# Side-chain swaps in a nanobody against a SpoVT-AbrB domain-containing protein

The target is a SpoVT-AbrB domain-containing protein from Chloroflexota.

Target sequence: MPQLEKGGKWVFGWSIVGVGGEIAIPPAAFSEYGFRVGSEVLFLRGSRRSGGLIIGLPERLAQSKISLQSRVIEQGCIEAGGRIKIPEIAGVNPGSRLLVVRGSRLALSFLAYGPIVEIAQNHPEIEIFV

Starting nanobody, numbered sequentially along the chain: EVQLQASGGGLVQAGGSLRLSCAASGRPLIAGWYAWFRQAPGKEREFVTAIFWVDGETSYTDSVKGRFTISRDNAKNTVYLEMNSLKPEDTAVYYCATARPMGIGLLPRPELWDYWGQGTQVTVSS

Modelled complex:
């Protein structure tokens, strides 16, 4: 929930990838990023250093200065319960535990590994969403 | 699946202008490229121009640069082709097409476009 380090990224929780490749978006992140059941979203490639993926609304991502053509790997639809199926091209396996963080105000990050994920493993108070 | 409907073709004199529309329905590809291709009688289909839907970035074949403009309208799920300074060599059936993203920042090769609309005839008389 809180920042794990002063000046660090805000953590929404962990999301566990289901056997069907779907995940739940933590409710606070769902609300903050303006997601709704039925929303079409874009999947962006995660960084090499943290893996995972990035999810955002097209209209919000269009405000960014990054090249979307080199980052967007798929689109998807938010399903009932705030769940979404992760595209296979993202390379995220069922059973994986992703740390859900505020990547930017425009896009939500799901991290597979890296420094903040290692720190988060020492914080049992972080909620886990299935 | 996405369905594409191209319209706006017709007969126009050389030097004239025409505007084509490509309306996307069903499940539009918001993460993809939209393009215009054209095919003259007896020739292979050729790329004309494309736009990446989300950020509006465009690409044009050399022969139409400065004369044609591609754009899109998010609210109407429609891609437009404004054609100005038309020449007889622009005579063709114009097709709109869309392709899924590849995440590499490059335009898909012509054979990799997944969804096509019906063509609309553009005829430019001398």
């Amino acid at each position: 929930m809180p920042q794990l380090e002063k000046g660090g990224k805000w953590v929404f929780g962990w999301s566990i990838v289901g056997v069907g490749g779907e995940i739940a978006i933590p409710p606070a992140a769902f609300s903050e990023y303006g997601f709704r059941v039925g929303s079409e979203v874009l999947f962006l490639r995660g960084s090499r250093r943290s893996g995972g993926l990035i999810i955002g609304l097209p209209e919000r991502l269009a405000q960014s200065k990054i090249s979307l053509q080199s980052r967007v790997i798929e689109q998807g639809c938010i399903e009932a319960g705030g769940r979404i199926k992760i595209p296979e091209i993202a390379g995220v396996n069922p059973g994986s535990r992703l740390l859900v963080v505020r990547g930017s105000r425009l896009a939500l990050s799901f991290l597979a590994y890296g420094p903040i994920v290692e720190i988060a493993q020492n914080h049992p108070e972080i909620e886990i969403f299935v | 699946e996405v369905q594409l409907q191209a319209s706006g073709g017709g007969l126009v004199q050389a030097g004239g202008s025409l505007r084509l529309s490509c309306a996307a329905s069903g499940r539009p590809l918001i993460a993809g490229w939209y393009a215009w291709f054209r095919q003259a009688p007896g020739k292979e289909r050729e790329f004309v121009t494309a736009i990446f839907w989300v950020d509006g970035e465009t690409s044009y074949t050399d022969s139409v640069k400065g004369r044609f403009t591609i754009s899109r309208d998010n609210a109407k799920n429609t891609v437009y082709l404004e054609m100005n300074s038309l020449k007889p060599e622009d005579t063709a059936v114009y097709y709109c097409a869309t392709a899924r993203p590849m995440g590499i920042g490059l335009l898909p090769r012509p054979e990799l476009w997944d969804y096509w609309g019906q063509g609309t005839q553009v005829t430019v008389s001398s």

All structures and changes in binding described here are computed predictions, not measurements.

## Trial 1: D55F

Binder D55, in CDR2, rests against target L68. Swapping it for phenylalanine is expected to enhance affinity, and the variant becomes the parent sequence.

F55 reaches target L61, A62, S67, L68, Q69 and V72, a largely nonpolar patch that probably suits an aromatic ring better than a carboxylate. Among other shifts, binder F52 trades target L68 for V72, and binder E57 gains a hydrogen bond to target S67.

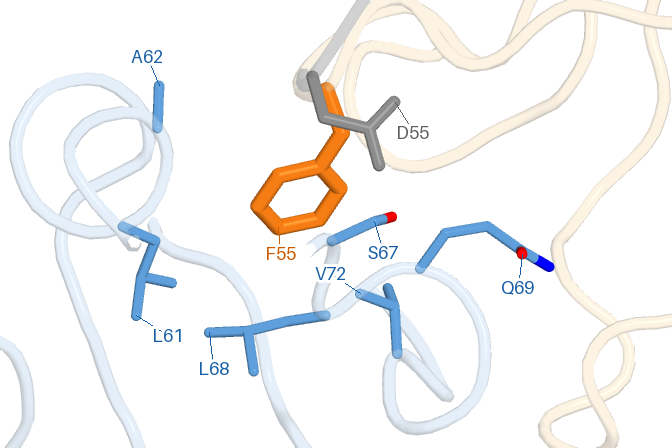
D55F, with the old side chain in gray, the new one in orange, and target L61, A62, S67, L68, Q69 and V72 in blue. These views use one predicted model apiece and draw its polar contacts as dashes; the text counts only contacts that most of the models share.

## Trial 2: P28L+L29I+V54F+G105P

In CDR1, binder P28 makes a backbone hydrogen bond to target Q75, which binder L29 grazes. V54 in CDR2 lies against target L42 and P58, and G105 in CDR3 skims target Q69 and S70. The calculation strongly disfavors the combination.

No reliable binding pose emerges, so the loss cannot be assigned to any one swap.

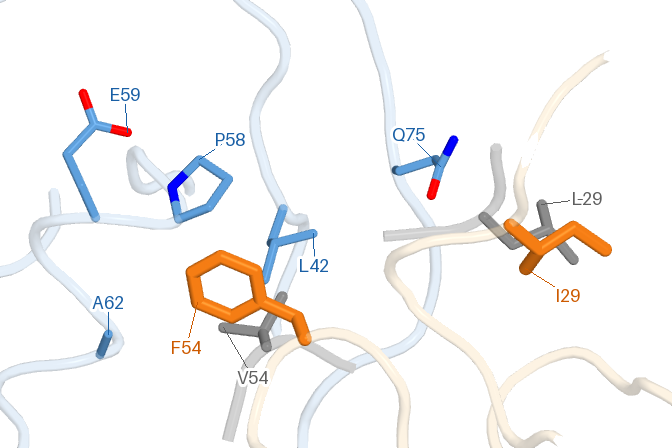
V54F and L29I with target L42, P58, E59, A62 and Q75.

## Trial 3: V54A

Binder V54 still sits against target L42 and P58. Trimming it to alanine is favored by the calculation, and the swap is kept.

A54 only brushes target L42, P58 and A62, and binder I30 loses contact with P58, but binder F55 now reaches L42. The smaller side chain may give the neighboring ring room to settle.

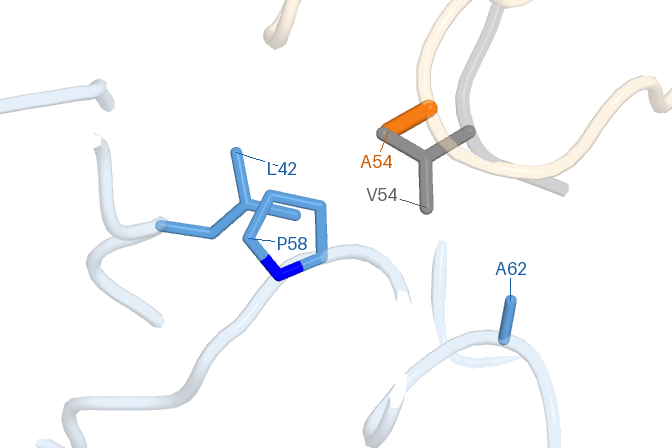
V54A with target L42, P58 and A62.

## Trial 4: R27L

Binder R27, in CDR1, forms a salt bridge with target E40. Leucine here is expected to reduce affinity sharply.

The variant cannot be placed on the target with confidence. Leucine has no charge to pair with glutamate, which suggests that the salt bridge is an important anchor.

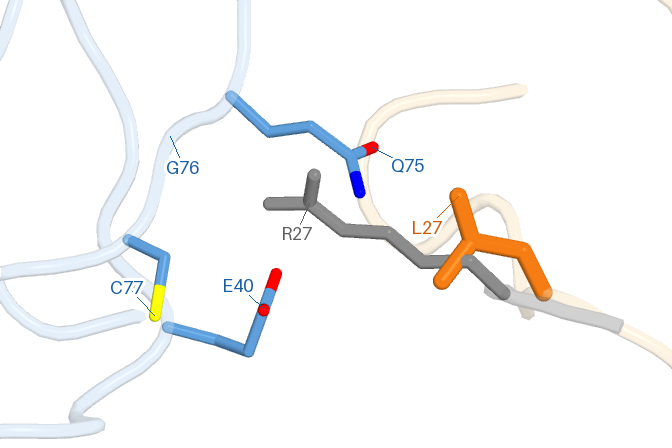
R27L with target E40, Q75, G76 and C77.

## Trial 5: E57D

Binder E57, in CDR2, hydrogen-bonds to S67 in a target loop. The calculation favors aspartate, which joins F55 and A54 in the parent sequence.

D57 keeps the hydrogen bond and adds contact with target Q69. With the charge unchanged, the gain may come from a shorter, less flexible side chain fitting the loop better.

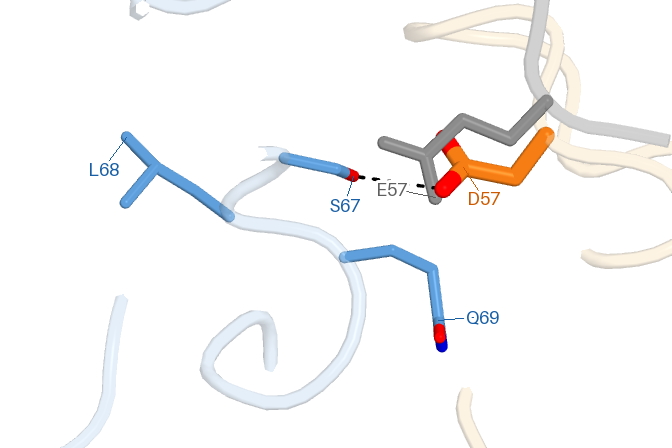
E57D with target S67, L68 and Q69.

## Trial 6: L29I

Binder L29 makes only glancing contact with target Q75. Its isomer isoleucine is disfavored by the calculation, so leucine stays.

I29 touches Q75 just as lightly, while binder D57 loses contact with target Q69. The local contacts do not explain the result, though branching nearer the backbone might alter the shape of CDR1.

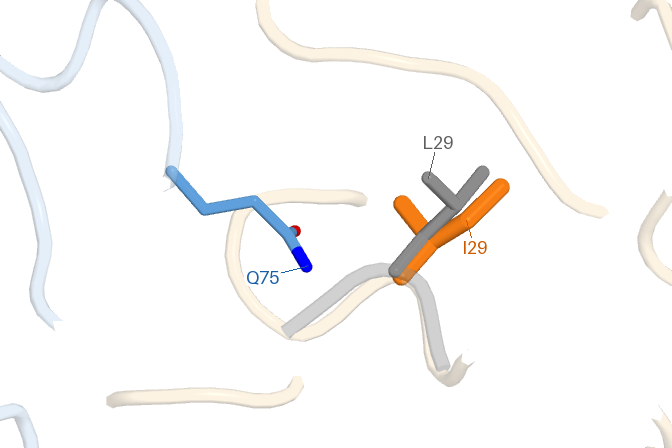
L29I with target Q75.

## Trial 7: F55K

Binder F55 is nestled among target L42, L61, A62, L68, Q69 and V72. A large drop in affinity is expected when lysine replaces it.

The prediction yields no dependable pose. Lysine lacks the ring's broad nonpolar face, and burying its charge among leucines and valine is probably costly.

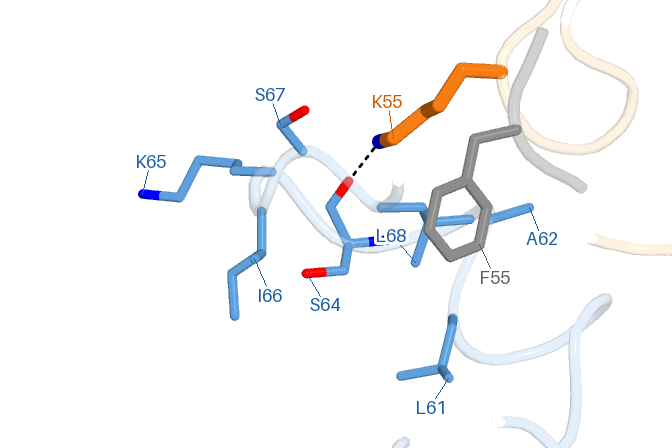
F55K with target L61, A62, S64, K65, I66, S67 and L68.

## Trial 8: D57G

Binder D57 hydrogen-bonds to target S67 and leans on Q69. Removing its side chain is heavily disfavored by the calculation.

G57 loses the hydrogen bond and hardly reaches Q69. The missing polar contact is a likely cause, and glycine may also loosen CDR2.

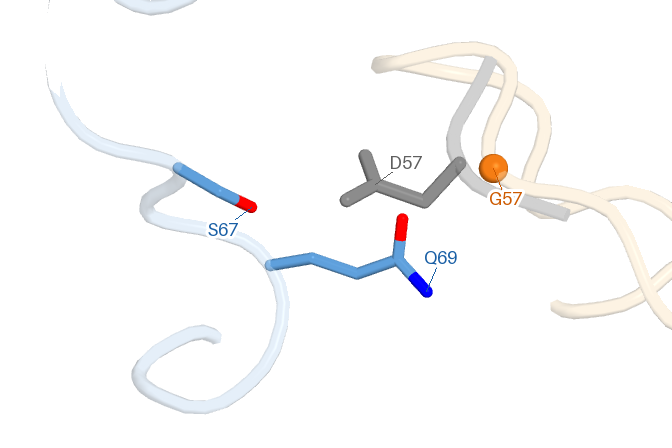
D57G with target S67 and Q69.

## Trial 9: P28L+F55D+D57S+D114E

Binder P28 has its backbone hydrogen bond to target Q75, binder F55 covers the nonpolar patch, and binder D57 engages target S67 and Q69. D114, in CDR3, has no lasting target contact. Together, the swaps are expected to reduce affinity greatly.

L28 keeps the backbone bond, and E114 remains out of steady contact. D55 hydrogen-bonds to the backbone of target L68 and Q69, but its packing shrinks to L68 alone. S57 touches Q69 without bonding to S67. The CDR2 losses are plausible causes, although this trial cannot separate them.

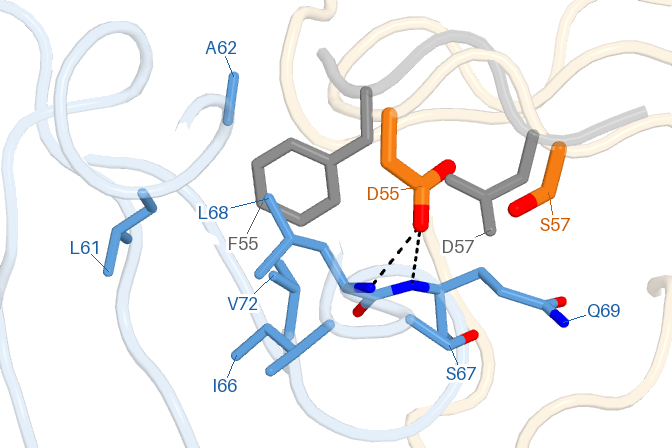
F55D and D57S with target L61, A62, I66, S67, L68, Q69 and V72.

## Trial 10: I30L

Binder I30, in CDR1, lies against target strand residues L42 and Q75 and makes a backbone hydrogen bond to Q75. The calculation disfavors leucine here.

L30 retains the hydrogen bond, but its side chain rests on target E40 instead of L42 and Q75. Isoleucine's shape seems better matched to this surface, where it finds a nonpolar partner.

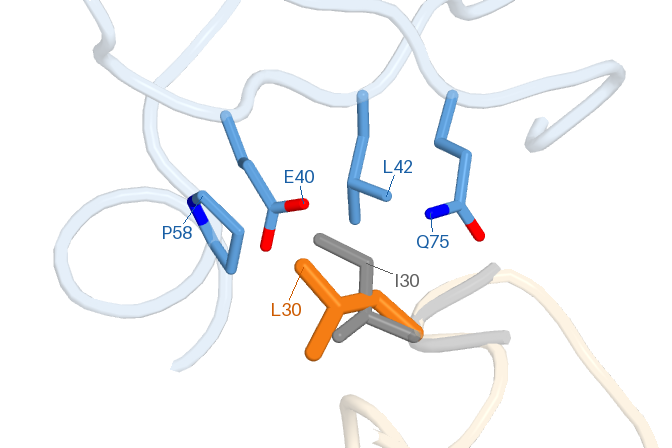
I30L with target E40, L42, P58 and Q75.

## Trial 11: F55S

The ring of binder F55 spans target L42, L61, A62, L68, Q69 and V72. With serine in its place, affinity is expected to fall steeply.

No trustworthy pose is found. Serine is uncharged, so charge alone is unlikely to explain the poorer results with lysine and aspartate. The patch appears to need nonpolar bulk.

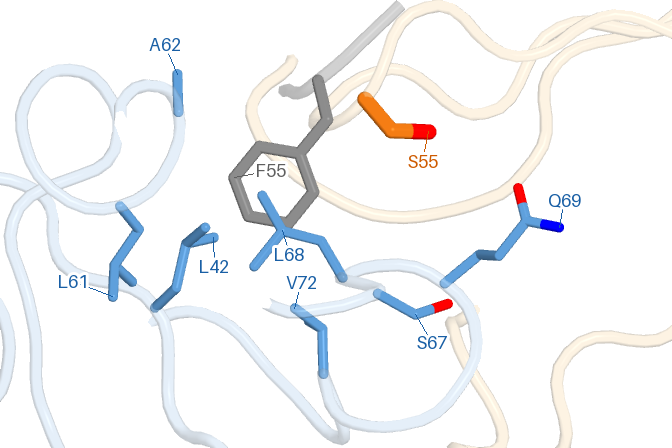
F55S with target L42, L61, A62, S67, L68, Q69 and V72.

## Trial 12: D57S

Binder D57, which bonds to target S67 and touches Q69, now changes to serine with no accompanying swaps. The change is strongly disfavored by the calculation.

S57 holds no stable target contact. Binder W33 and F52 also lose target Q69, and binder F55 loses target L68. Since both acidic residues bond to S67 while glycine and serine do not, a carboxylate here may hold the target loop against the binder's aromatic side chains.

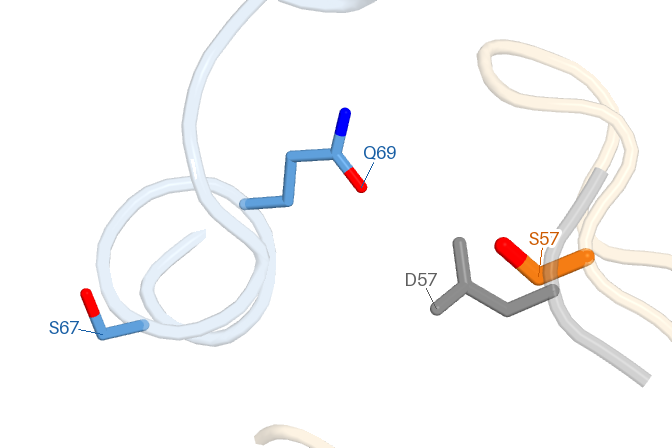
D57S with target S67 and Q69.

## Trial 13: A54V

Binder A54 lightly touches target L42 and A62. Restoring the original valine is expected to reduce affinity, and alanine remains in the parent sequence.

V54 makes fuller contact with target L42, P58 and A62, but binder F55 gives up L42 and picks up target S67. This mirrors trial 3 and suggests that the ring's placement matters more than extra packing at position 54.

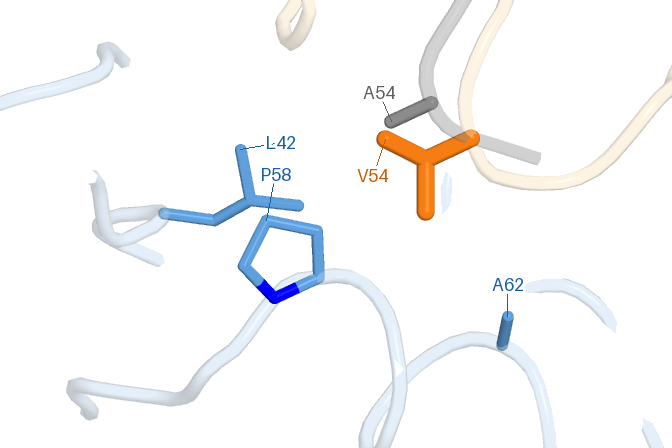
A54V with target L42, P58 and A62.

## Trial 14: F52I

Binder F52, in CDR2, presses against target Q69 and V72. Isoleucine is disfavored by a wide margin in the calculation.

The binding pose becomes uncertain. Both residues are hydrophobic, so the reach or flat shape of the ring is probably what counts.

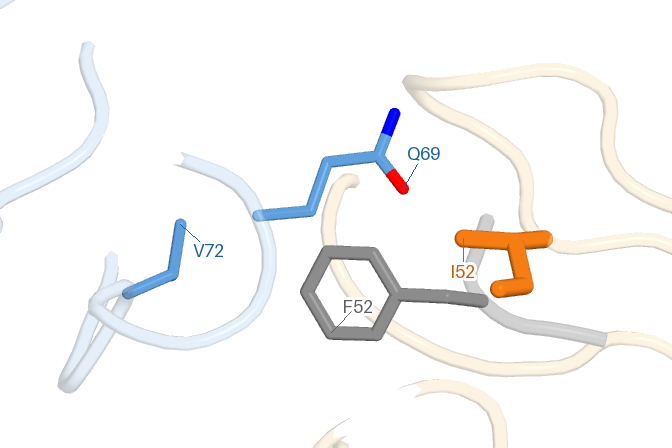
F52I with target Q69 and V72.

## Trial 15: L29F

Binder L29 still only grazes target Q75. Enlarging it to phenylalanine is expected to reduce affinity substantially.

F29 gains no closer contact. Binder P28 loses its backbone bond to Q75, and binder P101 in CDR3 leaves target V72 and I73. New backbone hydrogen bonds from binder G103 and G105 to target I73 and V72, respectively, evidently do not compensate. As with L29I, the effect may be indirect, with leucine helping to position the binding loops.

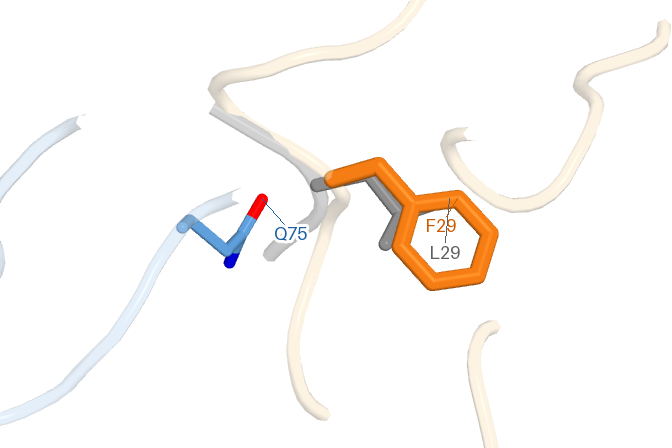
L29F with target Q75.

## Trial 16: P28L+G56A+G105S+D114E

Binder P28 makes its backbone hydrogen bond to target Q75, while G56 in CDR2 and G105 and D114 in CDR3 have no persistent target contact. This set is favored by the calculation and is carried forward.

L28 preserves the backbone bond, the other three still lack steady contacts, and binder D57 no longer rests on target Q69. These contacts do not explain the gain. Replacing two glycines might stiffen the loops, but no single swap can be credited.

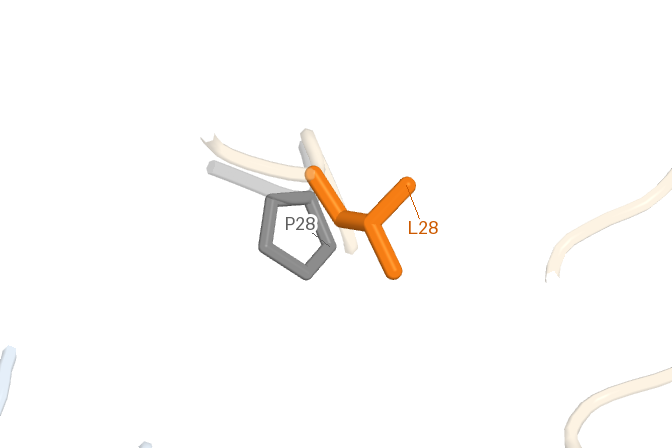
P28L, with no target residue close enough to be drawn.

## The resulting design

The best design overall comes from trial 16 and carries P28L+V54A+D55F+G56A+E57D+G105S+D114E. The calculation strongly favors it over the starting nanobody and predicts its interface with confidence.

Final sequence: EVQLQASGGGLVQAGGSLRLSCAASGRLLIAGWYAWFRQAPGKEREFVTAIFWAFADTSYTDSVKGRFTISRDNAKNTVYLEMNSLKPEDTAVYYCATARPMGISLLPRPELWEYWGQGTQVTVSS

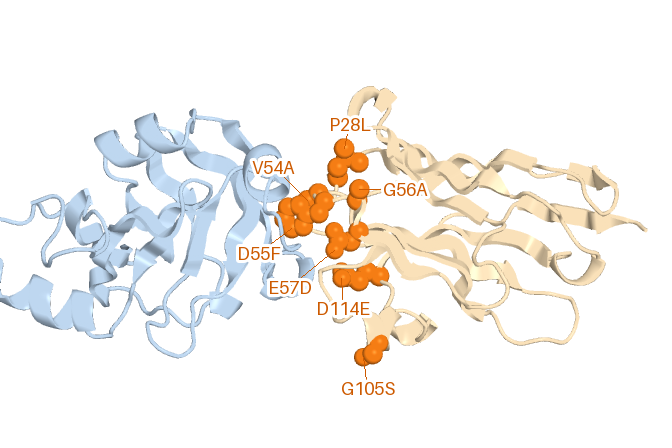
The final complex, with the target in pale blue, the binder in pale orange, and side chains that differ from the start as orange spheres.

## What the predictions favor against this target

In CDR2, the predictions favor a large nonpolar side chain, phenylalanine among those tried, at binder position 55 to cover target L42, L61, A62, L68 and V72. They prefer a small alanine beside it at 54 and an aromatic ring at 52 against target Q69 and V72. Position 57 does best with an acidic residue that hydrogen-bonds to target S67, aspartate more so than glutamate.

In CDR1, they favor keeping R27 for its salt bridge to target E40, I30 against target L42 and Q75, and L29 despite its minimal contact. Binder positions 28, 30 and 31 make backbone hydrogen bonds to target Q75. Binder W33 and P101 rest on target Q69 and V72, respectively, though neither is varied.

The swaps to avoid, according to the calculation, are those that put a charged or small polar residue at 55, add bulk at 54, or remove the charge at 27 or 57. Even exchanges between hydrophobic residues are disfavored at 29, 30 and 52, where shape appears to matter along with chemistry.